The target is coenzyme A biosynthesis bifunctional protein CoaBC, possibly a single domain of it.

Target sequence: MARILVGTTGSVAAVRIPALCATLVAQGHEVRLVATEPSLYFFDPAELPTSTSLYRDADEWPRDRYARGDEVLHIELRRWADLLIVAPLDANSLAKFALGLSDNLLTCLFRAWDFEKPAILAPAMNTLMWRKPATARHLAQLWSDQTGRAAPSDWSLESAEGHFARQAPAIVLIPPQSKRLACGDVGIGAMAEVTCLAEAVRAWSERAISAS

Starting minibinder sequence: SDKEEIEEIMAEDLEEMAILEEAMEKIEEKHGGDPKALAENERYRVLYKFYKNNLEQYEELES

In silico complex, binder last:
């Protein structure tokens, strides 16, 4: 059992997020969801498990700041979470993460994320967007921030997952489905299947339990 | 090849259209299919915009 913080962004794949949250809860995890405003077009919050709290950008601004030095919401969420999973991670949010922008609740959370805890990133965008050179650059920047090194000369969309796994394991990259992940489901789509994402969380939580 | 890439993009458009149709159908069911209620529903309008964008791309690549 772990405290899973799910971040979701504005991609068609966000339609699947209530199912992801339900799967994680069924596996015995505590789940909180941080949703960007564009993601909320793709699902109704009422579809979420009743035990899953939803946090939006409006929740980031505490009303009673003059009385106490209240900790901001993204810091409270970071402190609560054992693991962050961002699914779907759209192209715009990937760029914001890579450049260190902190203009909404999710980007503030990622900017402040403590990488002693892992972050699973599941990009979702169509093939035209995925194959733009900017995508590889943004992934490389996240890797470089983790390692303090320039990206390897063989950096590519195809090699990025392996580079993270070997040298920056605090970020777990789960590429779009076109790579046919080990979860066994076959489909055409931008985001990895819900079962694949849930298995990544399970595999991590089993290692964390064994290590403690 | 360029042809394989175009076919992948067209397949992605169809899959996304199916996902968007499912989401729009849930909203339609909730409002009993009332055209006025759907036209006023911001989520429905945004989902429909995404659906149209995918359809237009699919048709452009098909031709």
């Amino acid at each position: 059992m772990a405290r899973i913080l799910v971040g979701t962004t504005g991609s068609v794949a966000a339609v699947r997020i209530p199912a992801l949250c339900a799967t994680l809860v069924a596996q015995g995890h505590e789940v909180r969801l941080v949703a960007t405003e564009p993601s909320l077009y793709f699902f109704d919050p009422a579809e979420l498990p009743t035990s899953t709290s939803l946090y939006r950008d409006a929740d980031e601004w505490p009303r009673d700041r003059y009385a106490r030095g209240d900790e901001v919401l993204h810091i409270e969420l970071r402190r609560w979470a054992d693991l962050l999973i961002v699914a779907p991670l759209d192209a715009n949010s990937l760029a914001k993460f890579a450049l260190g922008l902190s203009d909404n609740l999710l980007t503030c959370l990622f900017r402040a994320w403590d990488f002693e805890k892992p972050a699973i990133l599941a990009p979702a965008m169509n093939t035209l967007m995925w194959r733009k050179p900017a995508t590889a650059r943004h992934l490389a920047q996240l890797w470089s921030d983790q390692t303090g090194r320039a990206a390897p000369s063989d950096w590519s969309l195809e090699s990025a997952e392996g580079h993270f796994a070997r040298q920056a394991p605090a970020i777990v990259l789960i590429p779009p489905q076109s790579k046919r992940l080990a979860c066994g489901d076959v489909g055409i789509g931008a985001m990895a299947e819900v079962t694949c994402l849930a298995e990544a969380v399970r595999a991590w939580s089993e290692r964390a339990i064994s290590a403690s | 090849s360029d042809k394989e890439e175009i076919e992948e993009i067209m397949a992605e458009d169809l899959e996304e259209m199916a996902i968007l149709e499912e989401a729009m159908e849930k909203i339609e069911e909730k409002h009993g299919g009332d055209p006025k209620a759907l036209a006023e529903n911001e989520r429905y309008r945004v989902l429909y915009k995404f659906y149209k964008n995918n359809l237009e791309q699919y048709e452009e690549l098909e031709s």

All the structures and binding outcomes described here are computed predictions, and none comes from a measurement.

## Trial 1: positions 23 and 42

The first changes to the binder, p.Ala23Ile/p.Glu42Val, are strongly disfavored by the calculation. Binder Ala23, on helix 1, has no lasting contact with the target, whereas Glu42, on helix 3, lies against target Tyr41 and hydrogen-bonds to it. A valine side chain cannot make that bond, which makes position 42 the likelier culprit. The variant cannot be placed reliably on the target, however, and the bulkier isoleucine may also matter. The starting design is kept.

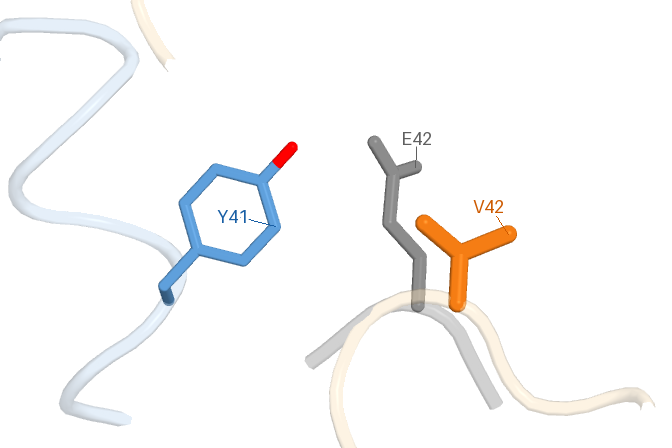
The p.Glu42Val change beside target Tyr41, with the old side chain in gray, the new one in orange and the target in blue. Dashes in these pictures mark polar contacts in a single prediction; only those that persist from model to model count as bonds in the text.

## Trial 2: positions 15, 42 and 43

With p.Glu15Tyr/p.Glu42Asp/p.Arg43Ile, the design is heavily disfavored, and the changes are dropped. In the starting complex, binder Glu15 rests on target Ile188. Binder Arg43 hydrogen-bonds to the backbone of target Tyr41 and lies against both Tyr41 and Phe43. Isoleucine has no side-chain donor, and aspartate shortens the reach of the neighboring acid, so the hold around Tyr41 plausibly suffers. No dependable model of the new complex emerges to confirm this.

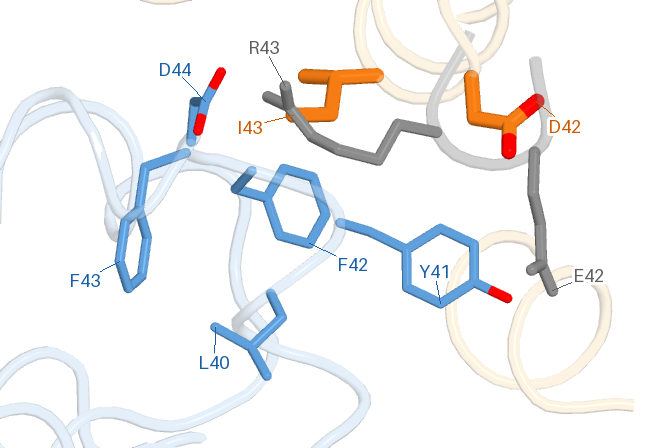
The p.Glu42Asp/p.Arg43Ile changes with target residues Leu40 through Asp44.

## Trial 3: positions 22, 46 and 50

The combination p.Glu22Asp/p.Val46Trp/p.Phe50Tyr is disfavored relative to the starting design, which stays. Neither acid at binder position 22 engages the target consistently. Binder Trp46 keeps valine's contact with target Tyr41 and adds Phe42, while binder Tyr50 keeps phenylalanine's contact with target Phe42 and adds Val12. These wider contacts do not explain the result, but they show that touching more of the target need not improve a design.

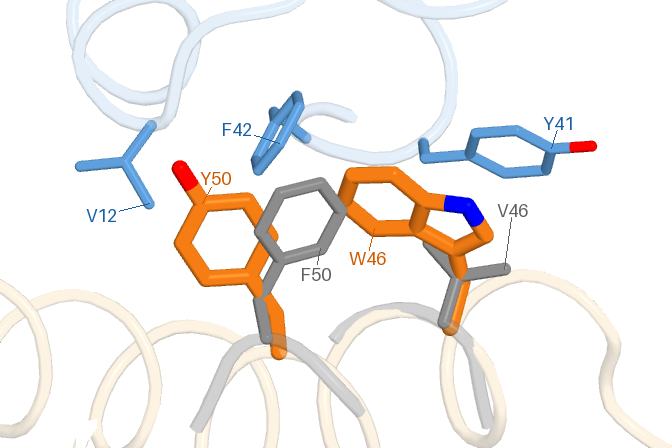
The p.Val46Trp/p.Phe50Tyr changes near target Val12, Tyr41 and Phe42.

## Trial 4: positions 5 and 15

For p.Glu5Leu/p.Glu15Phe, the calculation is essentially indifferent. Binder position 5 trades a salt bridge with target Arg131 for nonpolar contact with Leu128. At position 15, the glutamate lies on target Ile188, whereas the new ring meets Lys179, Leu181 and Ala190. Farther along the helix, binder Ala23 reaches target Val15, and binder Lys26 forms a salt bridge with target Glu47. Gains and losses may roughly cancel, and neither change is carried forward.

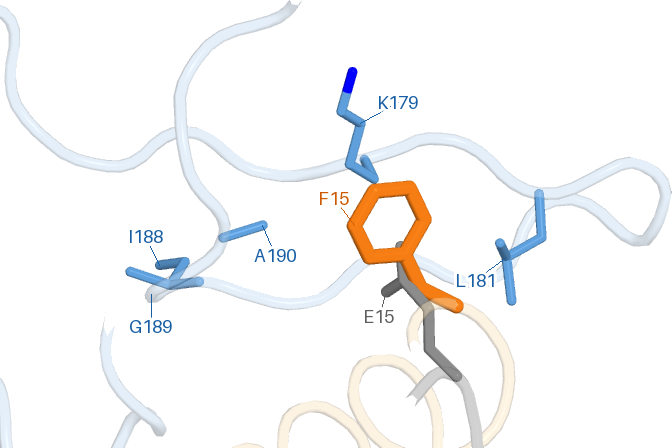
The p.Glu15Phe change among target Lys179, Leu181, Ile188 and Ala190.

## Trial 5: position 47

On its own, p.Leu47Asn is strongly disfavored. Binder Leu47 sits against the ring of target Phe42, and with asparagine there the binder finds no well-defined placement. The two side chains are similar in size, so polarity is the probable cause: an amide is costly to bury against a phenyl ring that cannot replace its hydrogen bonds to water. The leucine stays.

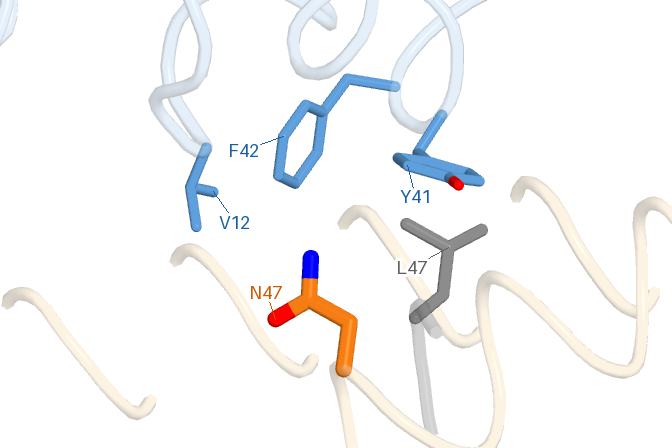
The p.Leu47Asn variant laid onto the earlier design's pose, with target Val12, Tyr41 and Phe42.

## Trial 6: positions 5, 22 and 50

Next comes p.Glu5Ala/p.Glu22Ala/p.Phe50Gly, which the calculation disfavors by a wide margin. The changes remove the binder carboxylate that pairs with target Arg131 and the ring that covers target Phe42, while binder Glu22 has no regular partner to lose. Glycine may also destabilize helix 3. Since trial 4 gives up the same salt bridge without net harm, position 50 is the main suspect, though the modelled complex is too uncertain to inspect. The starting design remains the best so far.

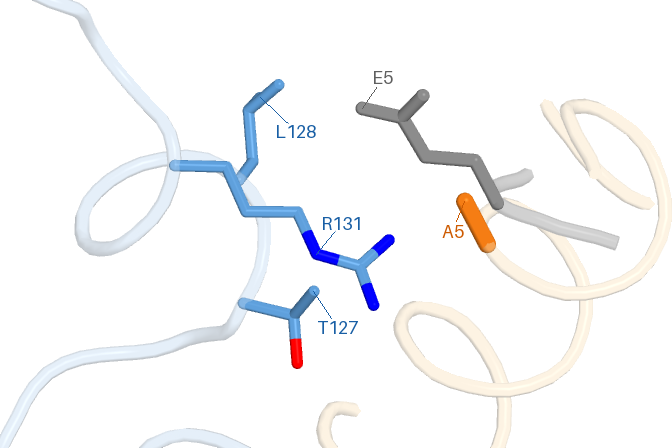
The p.Glu5Ala change near target Thr127, Leu128 and Arg131.

## Trial 7: positions 12, 19 and 49

The set p.Glu12Asp/p.Ile19Leu/p.Lys49Arg is favored by the calculation and gives a new best design so far. Binder Asp12 preserves glutamate's hydrogen bonds to the backbone and side chain of target Thr127, and it also nestles against Asn126. A shorter acid may make these bonds with less flexibility to give up. Binder Leu19 still touches target Val12 but meets Arg16 in place of Val15, and position 49 has no persistent target contact before or after.

Elsewhere, binder Glu8, Glu15 and Leu20 gain contacts with target Thr127, Lys179 and Phe42, respectively. This suggests that helix 1 seats better overall, although no single change can take the credit.

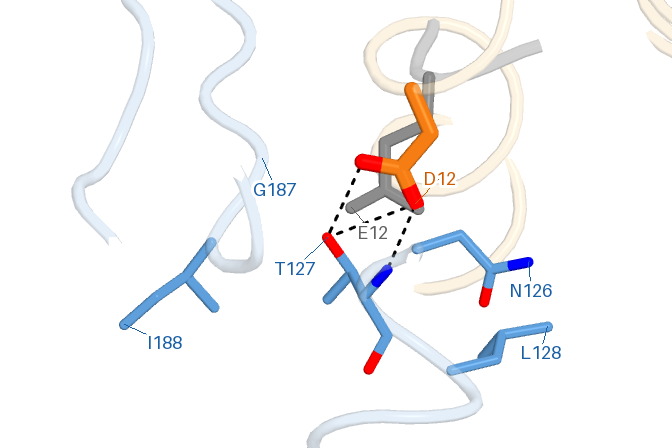
The p.Glu12Asp change with target Asn126, Thr127, Leu128 and Ile188.

## Trial 8: positions 12, 19 and 22

Applied to that design, p.Asp12Gln/p.Leu19Ile/p.Glu22Trp is sharply disfavored and is not kept. Binder Gln12 retains the hydrogen bonds to target Thr127 and adds one to the Met125 backbone, but it lacks aspartate's charge. Binder Ile19 goes back from target Arg16 to Val15. In the best design so far, binder Glu22 lies on target Val15 and forms a salt bridge with Arg16, and tryptophan keeps only the Val15 contact.

Binder Ala23 gains target Val15, but Glu8 comes off target Thr127, Leu20 comes off target Phe42, and Arg43 loses a hydrogen bond to the target's Leu40 backbone. Letting go of Arg16 may be part of the cost, but the losses extend across the interface.

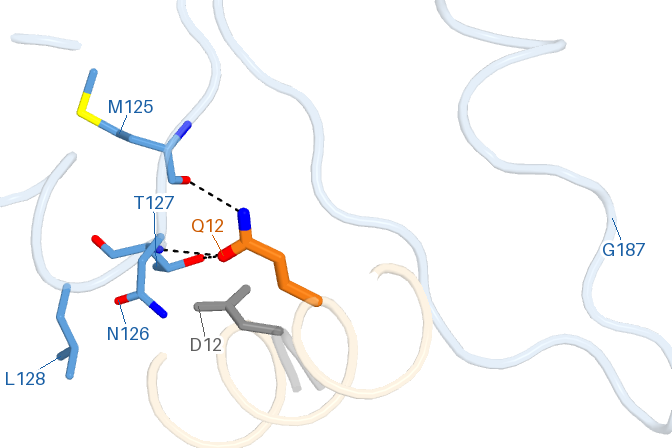
The p.Asp12Gln change beside target Met125, Asn126, Thr127 and Leu128.

## Trial 9: positions 8 and 16

The pair p.Glu8Ala/p.Glu16Asn is favored, and both changes are carried forward. Binder Ala8 still touches target Thr127 but gives up the salt bridge to Arg131, and binder Asn16 rests on target Val12 as the glutamate does. Binder Glu4 picks up target Cys183, while binder Glu15 slips off target Lys179. The contacts offer no clear explanation. Alanine's preference for helices could help, as could removing a charge beside a nonpolar valine, but the trial does not separate these effects.

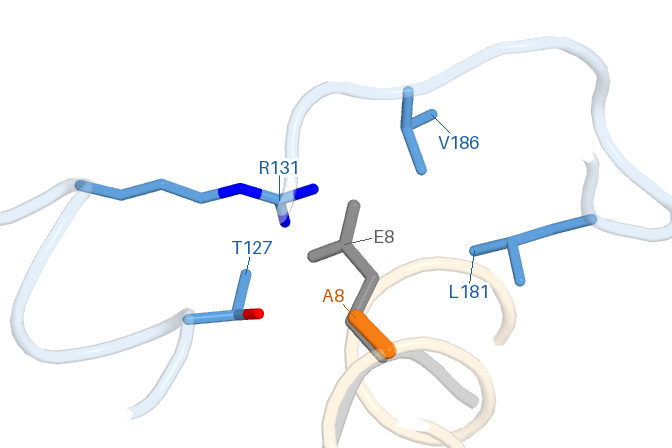
The p.Glu8Ala change with target Thr127, Arg131, Leu181 and Val186.

## Trial 10: positions 12 and 20

Introducing p.Asp12Pro/p.Leu20Tyr leaves the design strongly disfavored, so the trial 9 design stands. Binder Pro12 touches target Ile188 and makes none of aspartate's hydrogen bonds to Thr127. Binder Tyr20 keeps target Val12 but loses leucine's contact with Phe42. Although binder Leu19 gains target Ala13, binder Glu4, Glu5 and Ala8 part from target Cys183, Leu128 and Thr127, respectively. That pattern would fit proline both removing a polar anchor and distorting the early turns of helix 1, with tyrosine perhaps adding to the damage.

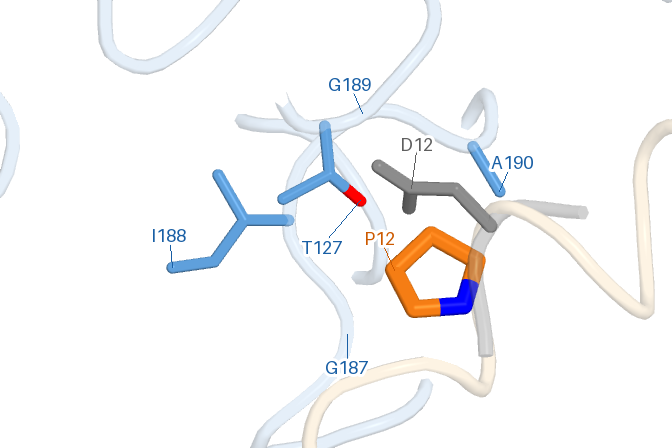
The p.Asp12Pro change near target Thr127 and Ile188, with the old binder laid onto the new pose.

## Trial 11: positions 12 and 47

Given p.Asp12Leu/p.Leu47Gln, the calculation strongly disfavors the variant, and it is set aside. Leucine at binder position 12 cannot reproduce aspartate's hydrogen bonds to target Thr127, and glutamine at 47 puts a polar group where leucine meets target Phe42, much as in trial 5. No trustworthy arrangement of the two proteins is found, and either mismatch might be enough to account for that.

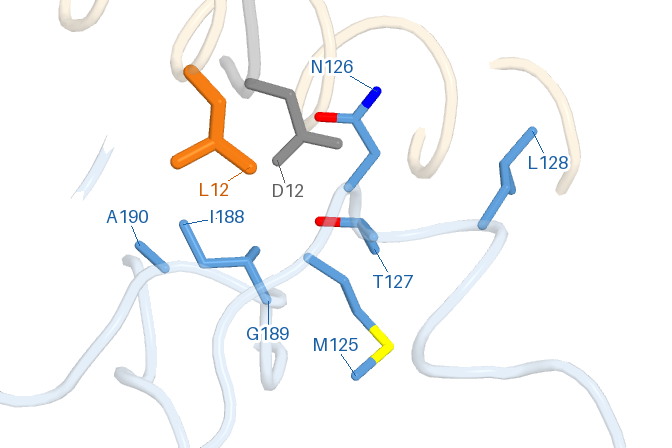
The p.Asp12Leu change near target Asn126, Thr127 and Ile188, with the variant laid onto the earlier design's pose.

## Trial 12: position 50

The single change p.Phe50Ile is favored by the calculation and joins the best design so far. Both binder side chains lie against target Phe42, so the gain belongs to this change without involving a new partner. A compact, branched hydrocarbon may simply fit the target's ring better than another ring does. That reading agrees with the results for tyrosine and glycine here, although both of those come with other changes.

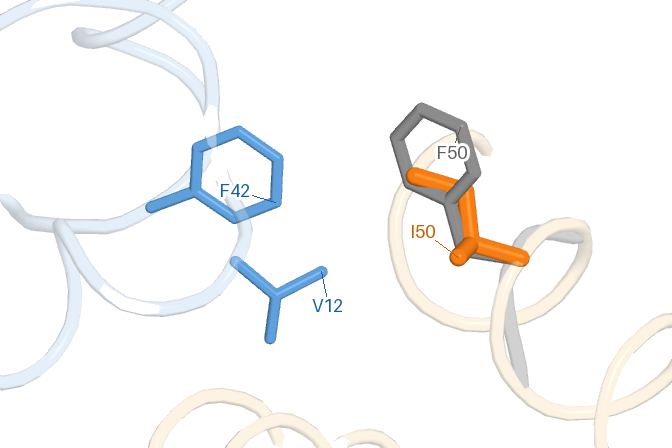
The p.Phe50Ile change beside target Val12 and Phe42.

## Trial 13: position 43

Tested alone, p.Arg43Leu is heavily disfavored, and the arginine is retained. Binder Arg43 hydrogen-bonds to the backbone of target Leu40 and Tyr41 while lying along Tyr41 and Phe43. Leucine touches target Phe42, Phe43 and Asp44 but has nothing to offer backbone carbonyls. Helix 1 is affected too: binder Leu19 loses target Val15, Leu20 loses target Phe42, and Lys26 loses its salt bridge to target Glu47. The arginine's hydrogen bonds thus appear to help position the whole binder.

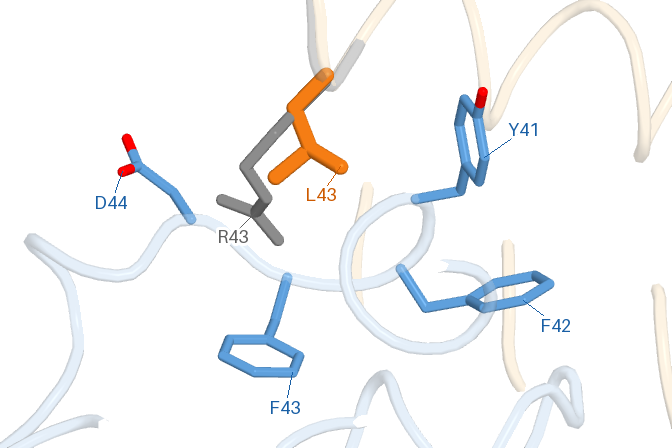
The p.Arg43Leu change with target Tyr41 through Asp44, the old binder laid onto the new pose.

## Trial 14: positions 5, 7 and 43

The variant p.Glu5Asp/p.Glu7Arg/p.Arg43Pro is disfavored and is not adopted. Binder Pro43 only grazes target Tyr41, and arginine's hydrogen bonds to the backbone are gone. On helix 1, Asp5 keeps the contact with target Leu128 and adds a salt bridge to Arg131, while position 7 moves from target Leu181 to Asp185. Binder Leu14 and Glu15 gain target Leu181 and Lys179, respectively. These additions may be why the penalty is milder than in trial 13, though proline may also be better tolerated than leucine at this spot.

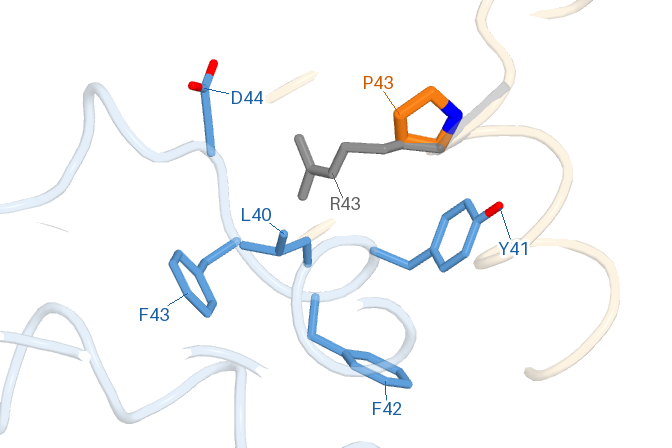
The p.Arg43Pro change alongside target residues Leu40 through Asp44.

## Trial 15: positions 5 and 9

Together, p.Glu5Leu/p.Ile9Leu are strongly disfavored, and neither is kept. In the best design so far, binder Glu5 and Ile9 both lean on target Leu128. In the variant the binder shifts, leaving Leu5 just brushing target Pro38 and Leu9 just brushing target Gly10. Binder Asp12, Leu20 and Ala23 lose their packing against target Thr127, Phe42 and Val15, respectively. Leu5 is tolerated in trial 4, albeit in a different background, so the shape of Ile9 may be what matters here.

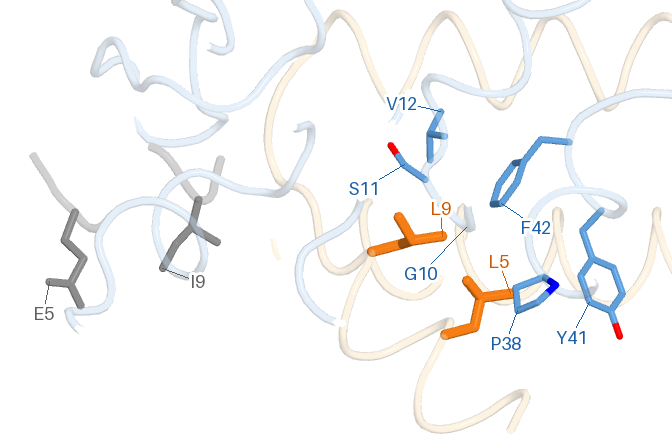
The p.Glu5Leu/p.Ile9Leu changes near target Gly10, Val12, Pro38 and Tyr41, with the old binder laid onto the new pose.

## The resulting design

The best design overall is the one from trial 12, which carries p.Glu8Ala/p.Glu12Asp/p.Glu16Asn/p.Ile19Leu/p.Lys49Arg/p.Phe50Ile. The calculation strongly favors it over the starting design and predicts its interface with confidence.

Final sequence: SDKEEIEAIMADDLENMALLEEAMEKIEEKHGGDPKALAENERYRVLYRIYKNNLEQYEELES

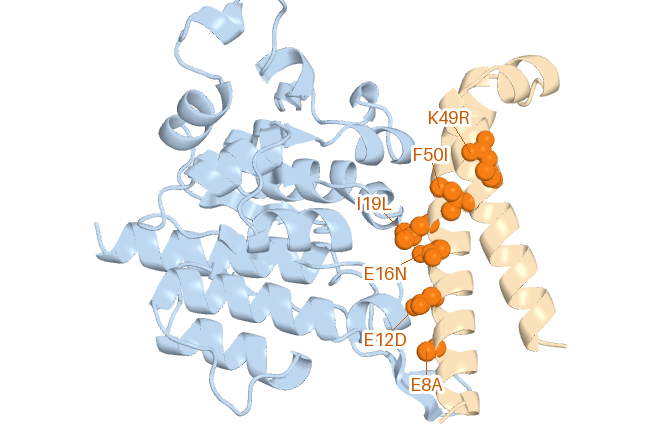
The whole final complex, with the target in pale blue, the binder in pale orange and the side chains that differ from the start as orange spheres.

## What this target wants from a binder

The predictions favor a helix 3 that grips the target's Leu40 to Phe43 stretch through both hydrogen bonds and nonpolar packing. Single changes give the clearest evidence: arginine at binder position 43 to bond with the target backbone, leucine at 47 against target Phe42, and isoleucine in preference to phenylalanine at 50 against the same ring. Binder Glu42 and Val46 complete the patch on target Tyr41, though they are tested only in combinations.

On helix 1, where all the evidence comes from combined changes, the favored design has a short acid at position 12 bonded to target Thr127, isoleucine at 9 against target Leu128, and leucines at 19 and 20 around target Val12. Small neutral residues suit positions 8 and 16. Binder Glu15, Glu22, Lys26 and Lys30 form predicted salt bridges with target Lys179, Arg16, Glu47 and Asp44, respectively, whereas pairing with target Arg131 appears dispensable.

The predictions argue against polar side chains at binder position 47 and against side chains that cannot hydrogen-bond at 43 and probably at 12 and 42. They also suggest caution with proline or glycine in the contacting helices, and with large aromatics at 20, 22 or 46. On this surface they favor keeping the polar anchors and refining the fit around them over adding bulk.